# Side-chain replacements in a minibinder against a Flavobacterium RNA methyltransferase

The surface that the binder covered on this Flavobacterium RNA methyltransferase consisted of a partly hydrophobic sheet, the loops around it and a scattering of charged side chains. The 94-residue minibinder lay across it mainly through its third helix. All structures and binding outcomes described here were computed, and none was measured in an assay.

Target sequence: MPFDENNAQRIRTFLQHKEADFFEKKMFGGLVFMVDEKLCCGTRIDKKVGENLLLCRIDDKTYAEALERDDILPMPNAERPMKNYIFITENGWKRNQDLEFWLQKCLDFNPQAKSSKKK

Starting binder sequence: GELREIFREFERFLREALREGLISSEEYRKKKEIVRAFVEMVEEFERRREEGEEDEEEEEEGEEELQVIKAFFMMHMQDFKIDVLEVMRRRLQQ

Structure prediction before any mutation:
């Protein structure tokens, strides 16, 4: 599987504990979590380096701070810099407290996030 | 446009991999289905933008989500290309 089910369960458990209104959506081998009908976070394996990645949709400040870290990857193959989206590499979220930090940042941003769907 | 060129380039890669025996006919068919699913997703997204587009904010918002979809598709295709090239490398080292 292009994503690890144990890691997906870690994300799912956090969102359930926060009582988020979410559903999951497979996306070309990855898994994304839609909260309040908006992309919130996700996970997939990067086969090139064999790492489990965490996709985070976060505010401008958190994004800028994340870019200074060495456990991140910018969104690949973007024609333009993609603000508010970043991958956290495996070392950046393997500890539960680190995962919860990132997921809380995603939930904090989610109300401000724009939706691609009307309604 | 750009998306169509991305599809054509990957389709050429698939055909060459099949011709060289680096992938099976079943693998070829499955990857073509994935490309089709991506095209349909992009087309539906573009159709909904056109029906609902009324200002720059809605257009910019849609552009960003489409870029996420493109990024996941490209990562999937890159993973597949890596697998195919590894098969070819092993054959050359025999």
């Amino acid at each position: 599987m292009p994503f690890d089910e144990n890691n997906a369960q870690r994300i799912r458990t956090f969102l359930q504990h926060k009582e988020a209104d979410f559903f999951e959506k497979k996306m070309f081998g990855g898994l994304v979590f839609m909260v309040d009908e908006k992309l919130c976070c996700g996970t997939r394996i990067d086969k090139k380096v064999g790492e489990n990645l965490l996709l985070c949709r976060i505010d401008d400040k958190t994004y800028a701070e994340a870019l200074e870290r060495d456990d991140i990857l910018p969104m690949p193959n973007a024609e333009r810099p993609m603000k508010n989206y970043i991958f956290i590499t495996e070392n950046g979220w393997k500890r539960n407290q680190d995962l919860e930090f990132w997921l809380q940042k995603c939930l904090d941003f989610n109300p401000q996030a724009k939706s691609s769907k009307k309604k | 446009g750009e998306l169509r060129e991305i599809f054509r380039e990957f389709e050429r890669f698939l055909r060459e991999a099949l011709r060289e025996g680096l992938i099976s006919s079943e693998e070829y068919r499955k990857k073509k289905e994935i490309v089709r699913a991506f095209v349909e997703m992009v087309e539906e997204f573009e159709r909904r933008r056109e029906e609902g587009e009324e200002d720059e904010e809605e257009e910019e918002e849609g552009e960003e989500e489409l870029q996420v979809i493109k990024a996941f598709f490209m990562m999937h295709m890159q993973d597949f290309k890596i697998d195919v090239l590894e098969v070819m490398r092993r054959r050359l080292q025999q």

In the starting complex, the binder's second and third helices gathered around target Phe28, while the third also reached the sheet near target Arg44 and the loop carrying target Lys47. Each mutant was built on, and compared with, the best design so far, called the parent.

## 1. A71V + M74R

Binder Ala71 only grazed target Met75 and Pro76, and binder Met74 rested on target Asn77. Predicted affinity was higher, and the mutant became the parent. Val71 packed against target Met75 and Ala78, while Arg74 hydrogen-bonded to the backbone of target Asn77 and formed a salt bridge with target Glu79. Fuller packing, charge pairing or both may have helped.

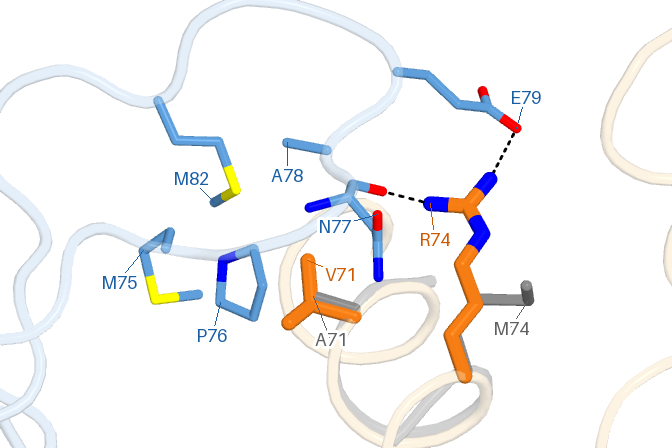
A71V + M74R beside target Met75, Asn77, Ala78 and Glu79, with old side chains gray, new ones orange and target residues blue. Only one of the repeated predictions is pictured each time, with dashes for its possible hydrogen bonds; only those that persist from model to model count as bonds in the text.

## 2. I69Q + F72M + D79N

Binder Ile69 touched target Met27 and Phe28, and binder Phe72 spread over the sheet, including target Val32, Leu55 and Phe87. Binder Asp79 paired with target Arg44 but sat near target Asp46. Computed binding went up, and all three replacements were carried forward.

Gln69 kept target Met27, Met72 packed on target Met27, Phe28 and Arg44 with a backbone hydrogen bond to the last, and Asn79 bonded to the backbone of target Ile45 and Lys47. The neutral amide plausibly relieved repulsion from target Asp46, although its contribution was not isolated.

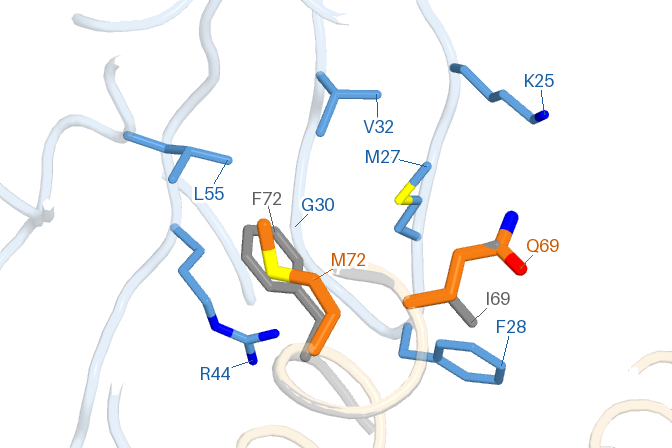
F72M and I69Q with target Met27, Phe28, Val32, Arg44 and Leu55.

## 3. E63D + E65L

Binder Glu63 formed a salt bridge with target Arg80, and binder Glu65 formed one with target Lys25 while touching target Met27. Predicted binding was essentially unchanged, so the parent was retained. Asp63 made no lasting contact, and Leu65 kept only the packing on target Met27. The lost ion pairs were probably worth little, as is common where water competes for charges.

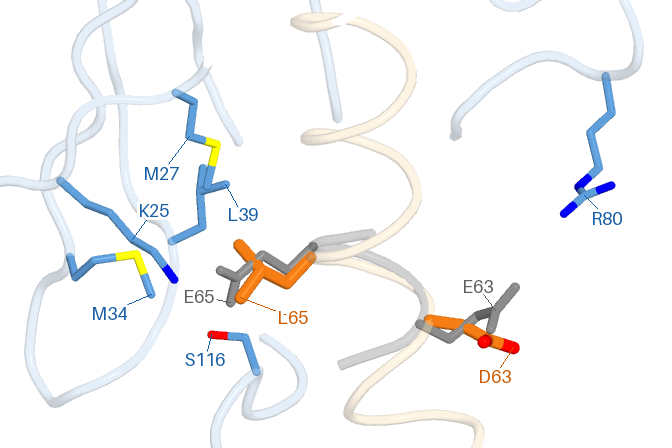
E65L and E63D near target Lys25, Met27 and Arg80.

## 4. E57R + E61S + F73L

Binder Glu57 lay against target Lys114, binder Glu61 touched target Lys38 and paired with target Arg57, and binder Phe73 packed on target Phe28. Computed binding stayed about level, and the parent stood. Binder Arg57 found no stable partner, Ser61 hydrogen-bonded to the target backbone from Lys114 to Ser116, and Leu73 still met target Phe28. An aromatic ring therefore seemed dispensable at 73.

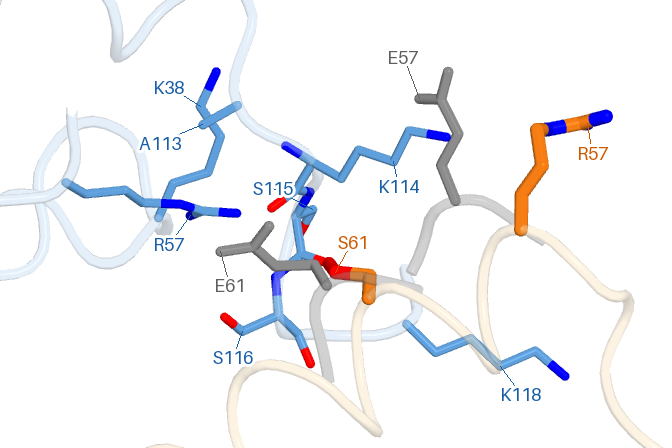
E61S and E57R with target Lys38, Arg57 and Lys114 to Ser116.

## 5. R4E + E65I + H76Y

Binder Arg4 had no steady contact, and binder Glu65 engaged target Lys25 and Met27. Binder His76 packed on target Phe28 and hydrogen-bonded to its backbone. The modelled interface improved, making this mutant the parent.

Glu4 also stayed clear of the target, Ile65 packed on target Met34, and Tyr76 lay against target Phe28 without the hydrogen bond. The branched hydrophobic group and the larger ring may each have suited these nonpolar partners, but their effects could not be separated.

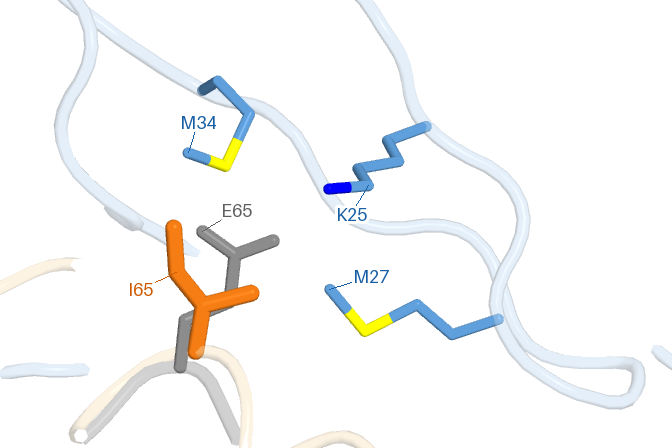
E65I with target Lys25, Met27 and Met34.

## 6. E57D + R74K + Y76I

In the parent, binder Glu57, Arg74 and Tyr76 touched target Lys114, Asn77 and Phe28, respectively. Predicted affinity was far lower, and the mutant was discarded. Asp57 bonded to target Ser116, Lys74 paired with target Glu79, and Ile76 still reached target Phe28. However, binder Glu61 lost its bonds to target Leu39 and Arg57, and binder Met72 its bond to target Arg44. Removing the ring at 76 may have changed how the helix sat.

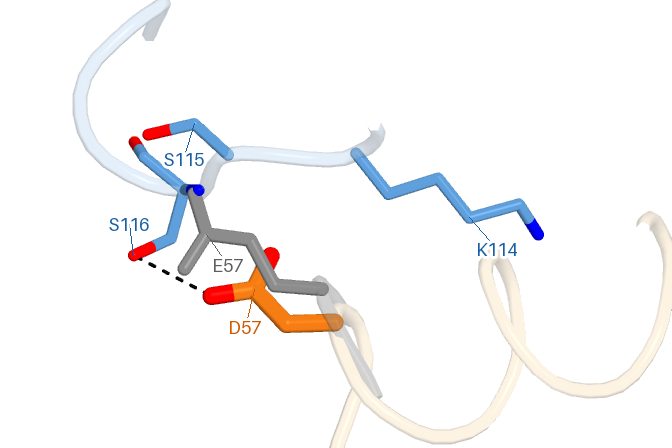
E57D beside target Lys114, Ser115 and Ser116.

## 7. V71L + R74P + Y76W

Binder Val71 packed on target Met75 and Ala78, with binder Arg74 on target Asn77 and binder Tyr76 on target Phe28. Computed binding fell steeply, and the parent was kept. No reliable bound arrangement emerged. Proline within a helix removes a backbone hydrogen bond and was the likeliest cause, though the bulkier leucine and tryptophan could have contributed.

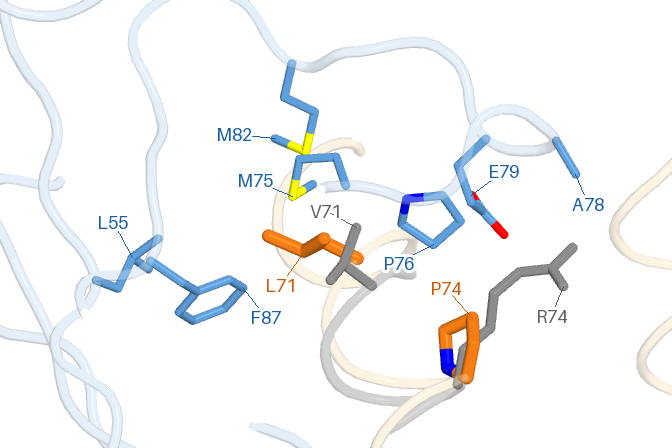
V71L and R74P near target Met75, Pro76, Ala78 and Glu79.

## 8. E64D + R74A + Y76S

Binder Glu64 bonded to target Arg57 and Tyr85, while binder Arg74 and Tyr76 covered target Asn77 and Phe28. These replacements were expected to reduce affinity and were not adopted. Asp64 paired with target Arg80 instead and merely packed on target Tyr85. Ala74 lost steady contact, and Ser76 still touched target Phe28. All three side chains were shorter, so diminished reach and coverage were a plausible explanation.

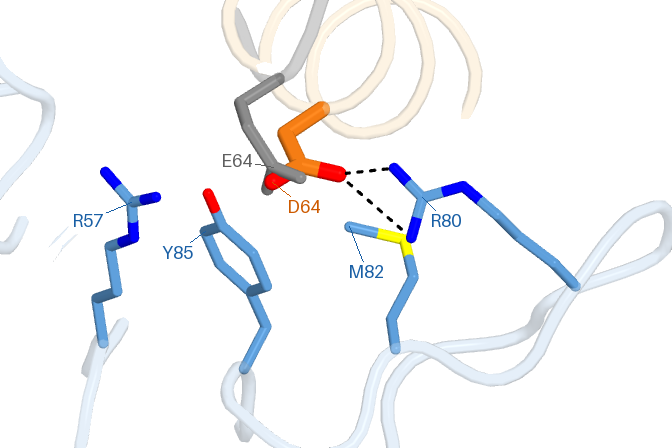
E64D among target Arg57, Arg80, Met82 and Tyr85.

## 9. E61M + E64K + N79E

Binder Glu61 and Glu64 both formed salt bridges with target Arg57, and binder Asn79 bonded to the backbone of target Ile45 and Lys47. The modelled interface deteriorated severely, leaving the parent in place. The complex could not be modelled with confidence. Target Arg57 presumably faced a lysine in place of its acidic partners, while binder Glu79 would have returned negative charge near target Asp46.

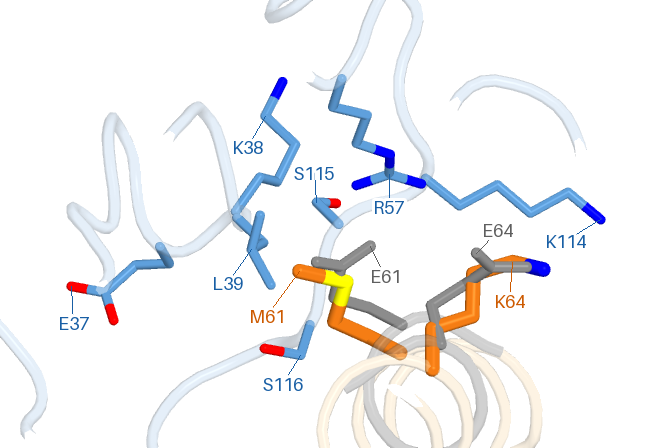
E61M and E64K with target Lys38, Leu39 and Arg57.

## 10. E57R + Q78L

Binder Glu57 touched target Lys114, and binder Gln78 just brushed target Lys48. Predicted binding was reduced, so neither replacement was kept. Binder Arg57 scarcely reached target Ser116, Leu78 packed on target Lys48, and binder Glu64 lost its salt bridge to target Arg57. Since E57R had been tolerated in mutant 4, Q78L or the different background may have mattered, but the contacts did not settle which.

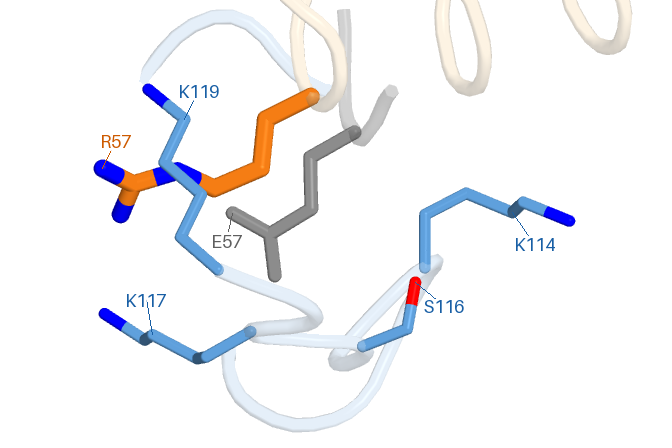
E57R near target Lys114, Ser116, Lys117 and Lys119.

## 11. F38M + E57F + F73M

Binder Phe38 and Phe73 both packed on target Phe28, and binder Glu57 lay on target Lys114. Computed binding went down, and the parent remained. Both methionines still touched target Phe28, whereas Phe57 had no stable partner. Binder Ile34 lost target Phe28 and binder Ile65 lost target Met34. Exchanging two rings for flexible chains may have loosened the hydrophobic cluster, despite new contacts from binder Val42 and Gln69 to target Phe28.

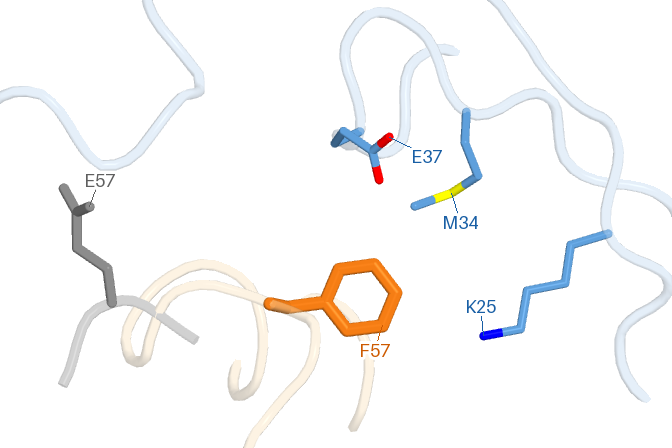
E57F with target Lys25, Met34 and Glu37, the old binder laid onto the new pose.

## 12. V71K + M75F + Y76E

Binder Val71 met target Met75 and Ala78, binder Met75 lay against target Arg44, Asp46 and Phe87, and binder Tyr76 covered target Phe28. Predicted affinity dropped sharply, and the mutant was set aside. It yielded no dependable pose. Two charges had replaced side chains that packed on nonpolar groups, and a rigid ring had replaced a flexible chain; any of these could have disrupted the fit.

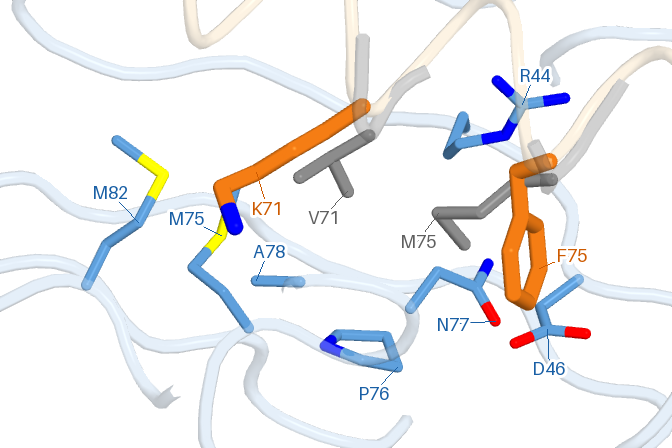
M75F and V71K near target Arg44, Asp46, Met75 and Ala78, the mutant laid onto the parent's pose.

## 13. E61I + Q69A + R74E

Binder Glu61 engaged target Lys38, Leu39 and Arg57, binder Gln69 touched target Met27, and binder Arg74 touched target Asn77. The modelled interface deteriorated, and the parent was retained. Ile61 made no persistent contact, Ala69 only skimmed target Met27 and Phe28, and Glu74 hydrogen-bonded to target Asn77. Lost hydrogen bonding at 61, which the tolerated serine had supplied in another form, may have combined with thinner packing at 69.

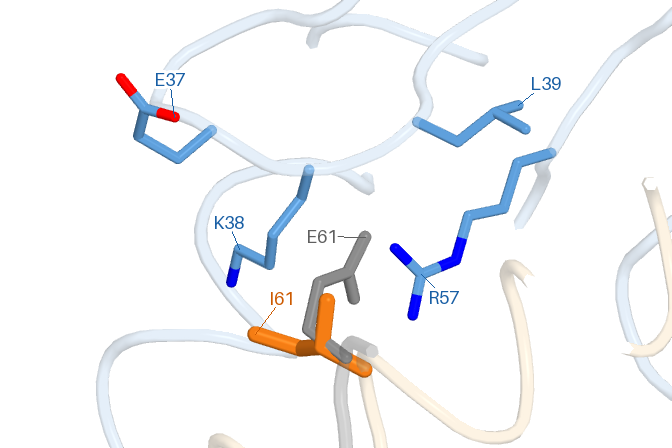
E61I beside target Glu37, Lys38, Leu39 and Arg57.

## 14. M75H + I82R

Binder Met75 packed on target Arg44, Asp46 and Phe87, and binder Ile82 on target Lys47 and Lys48. The pair was expected to reduce affinity greatly and was dropped. No trustworthy complex was obtained. Histidine may have fitted poorly where methionine could bend, and Arg82 would have brought positive charge to two target lysines.

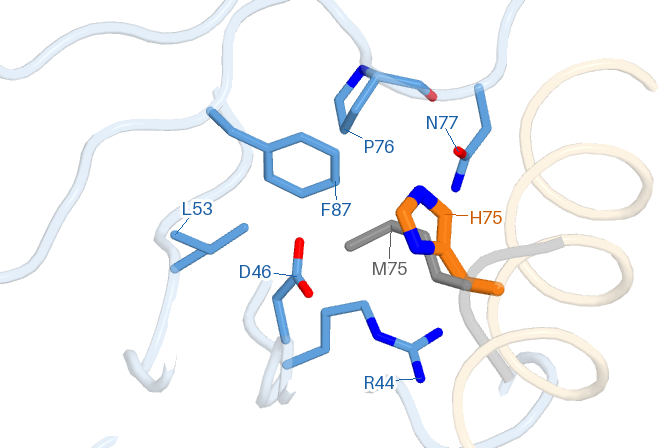
M75H near target Arg44, Asp46 and Phe87, the mutant laid onto the parent's pose.

## 15. E2A + E57Q + V71I

Binder Glu2 sat near the like-charged target Glu79, binder Glu57 touched target Lys114, and binder Val71 packed on target Met75 and Ala78. Predicted affinity hardly moved, so the parent stayed. Ala2 and Gln57 made only glancing contact with the same partners, while Ile71 added target Pro76. Position 71 apparently accommodated a slightly larger branched side chain, and the repulsion at 2 seemed minor.

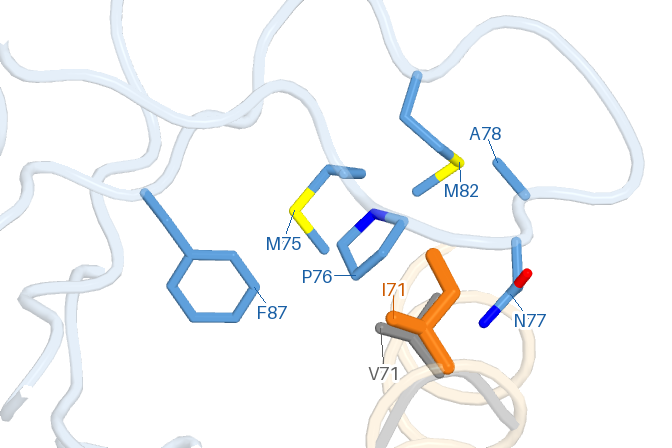
V71I against target Met75, Pro76 and Ala78.

## 16. E57R + Q67E + Y76D

Binder Glu57, Gln67 and Tyr76 rested on target Lys114, Met82 and Phe28, respectively. Computed binding went down substantially, and the replacements were rejected. Binder Arg57 touched target Ser116, Glu67 came near the like-charged target Glu79, and Asp76 left target Phe28 to pair with target Arg44. Binder Met72 also lost its bond to that arginine. The new salt bridge probably could not offset the lost aromatic packing and added repulsion.

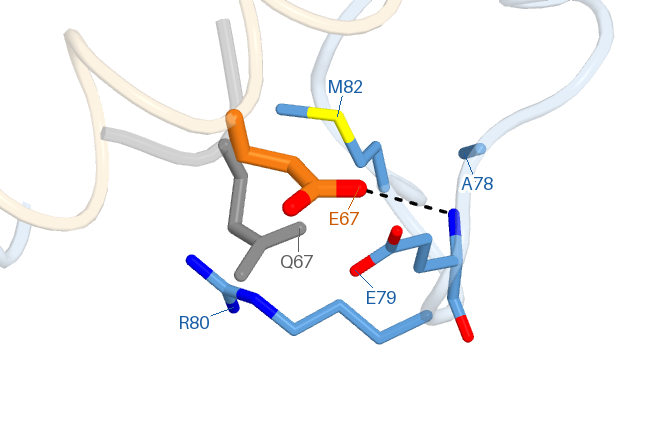
Q67E with target Glu79, Arg80 and Met82.

## 17. E2D + R74L + M75E

Binder Glu2 lay near target Glu79, binder Arg74 on target Asn77, and binder Met75 on target Arg44, Asp46 and Phe87. Predicted binding was much reduced, and the parent was kept. Asp2 lost contact, while Leu74 still touched target Asn77. Glu75 paired with target Arg44 but sat near target Asp46 and no longer touched target Phe87. Repulsion and lost nonpolar packing likely outweighed the ion pair.

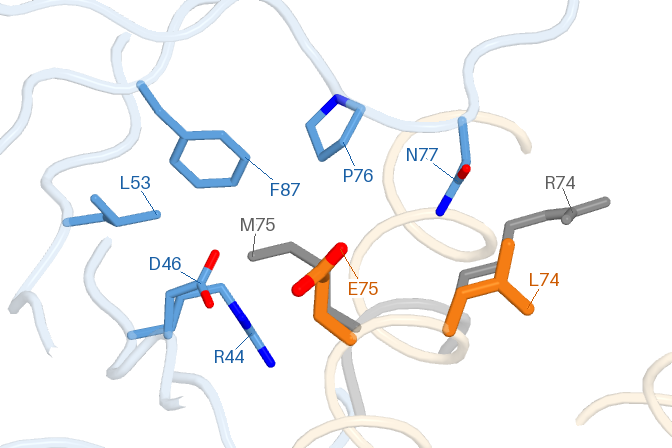
M75E and R74L with target Arg44, Asp46, Asn77 and Phe87.

## What the target favored

The best design was mutant 5, carrying R4E + E65I + I69Q + A71V + F72M + M74R + H76Y + D79N. Its predicted affinity was far higher than that of the starting binder, and its interface was modelled with confidence.

Final binder sequence: GELEEIFREFERFLREALREGLISSEEYRKKKEIVRAFVEMVEEFERRREEGEEDEEEEEEGEEILQVQKVMFRMYMQNFKIDVLEVMRRRLQQ

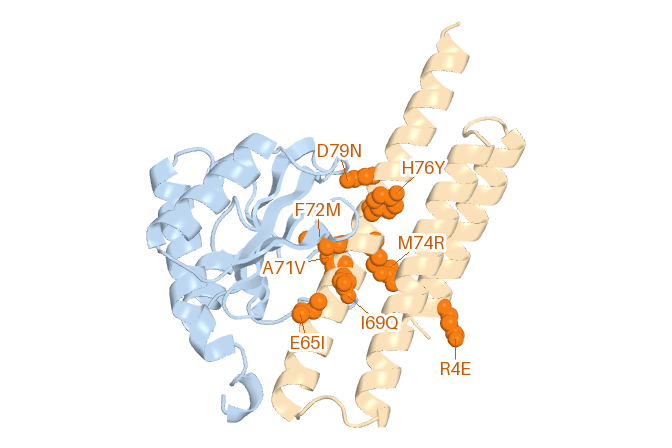
The final complex, with the target pale blue, the binder pale orange and side chains that differ from the start as orange spheres.

Because replacements came in groups, preferences at single positions remained inferences. The predictions favored a hydrophobic enclosure of target Phe28 by binder Ile34, Phe38, Met72, Phe73 and Tyr76, with leucine tolerated at 73. They also favored methionine at binder 75 against target Arg44 and Phe87, valine or isoleucine at 71 against target Met75 and Ala78, and isoleucine at 65 against target Met34.

Around this core, the predictions favored binder Arg74 beside target Asn77, neutral Asn79 against the target backbone near Asp46, and Glu61 and Glu64 facing target Arg57, although serine was tolerated at 61. Binder positions 2, 57 and 63 appeared less demanding.

Every mutant that replaced binder Tyr76, Met75 or Arg74 had lower predicted affinity. The predictions also argued against proline within the third helix, acids near target Asp46, and positive charge facing target Arg57, Lys47 or Lys48. Above all, they disfavored trading nonpolar packing at the center of the interface for a salt bridge.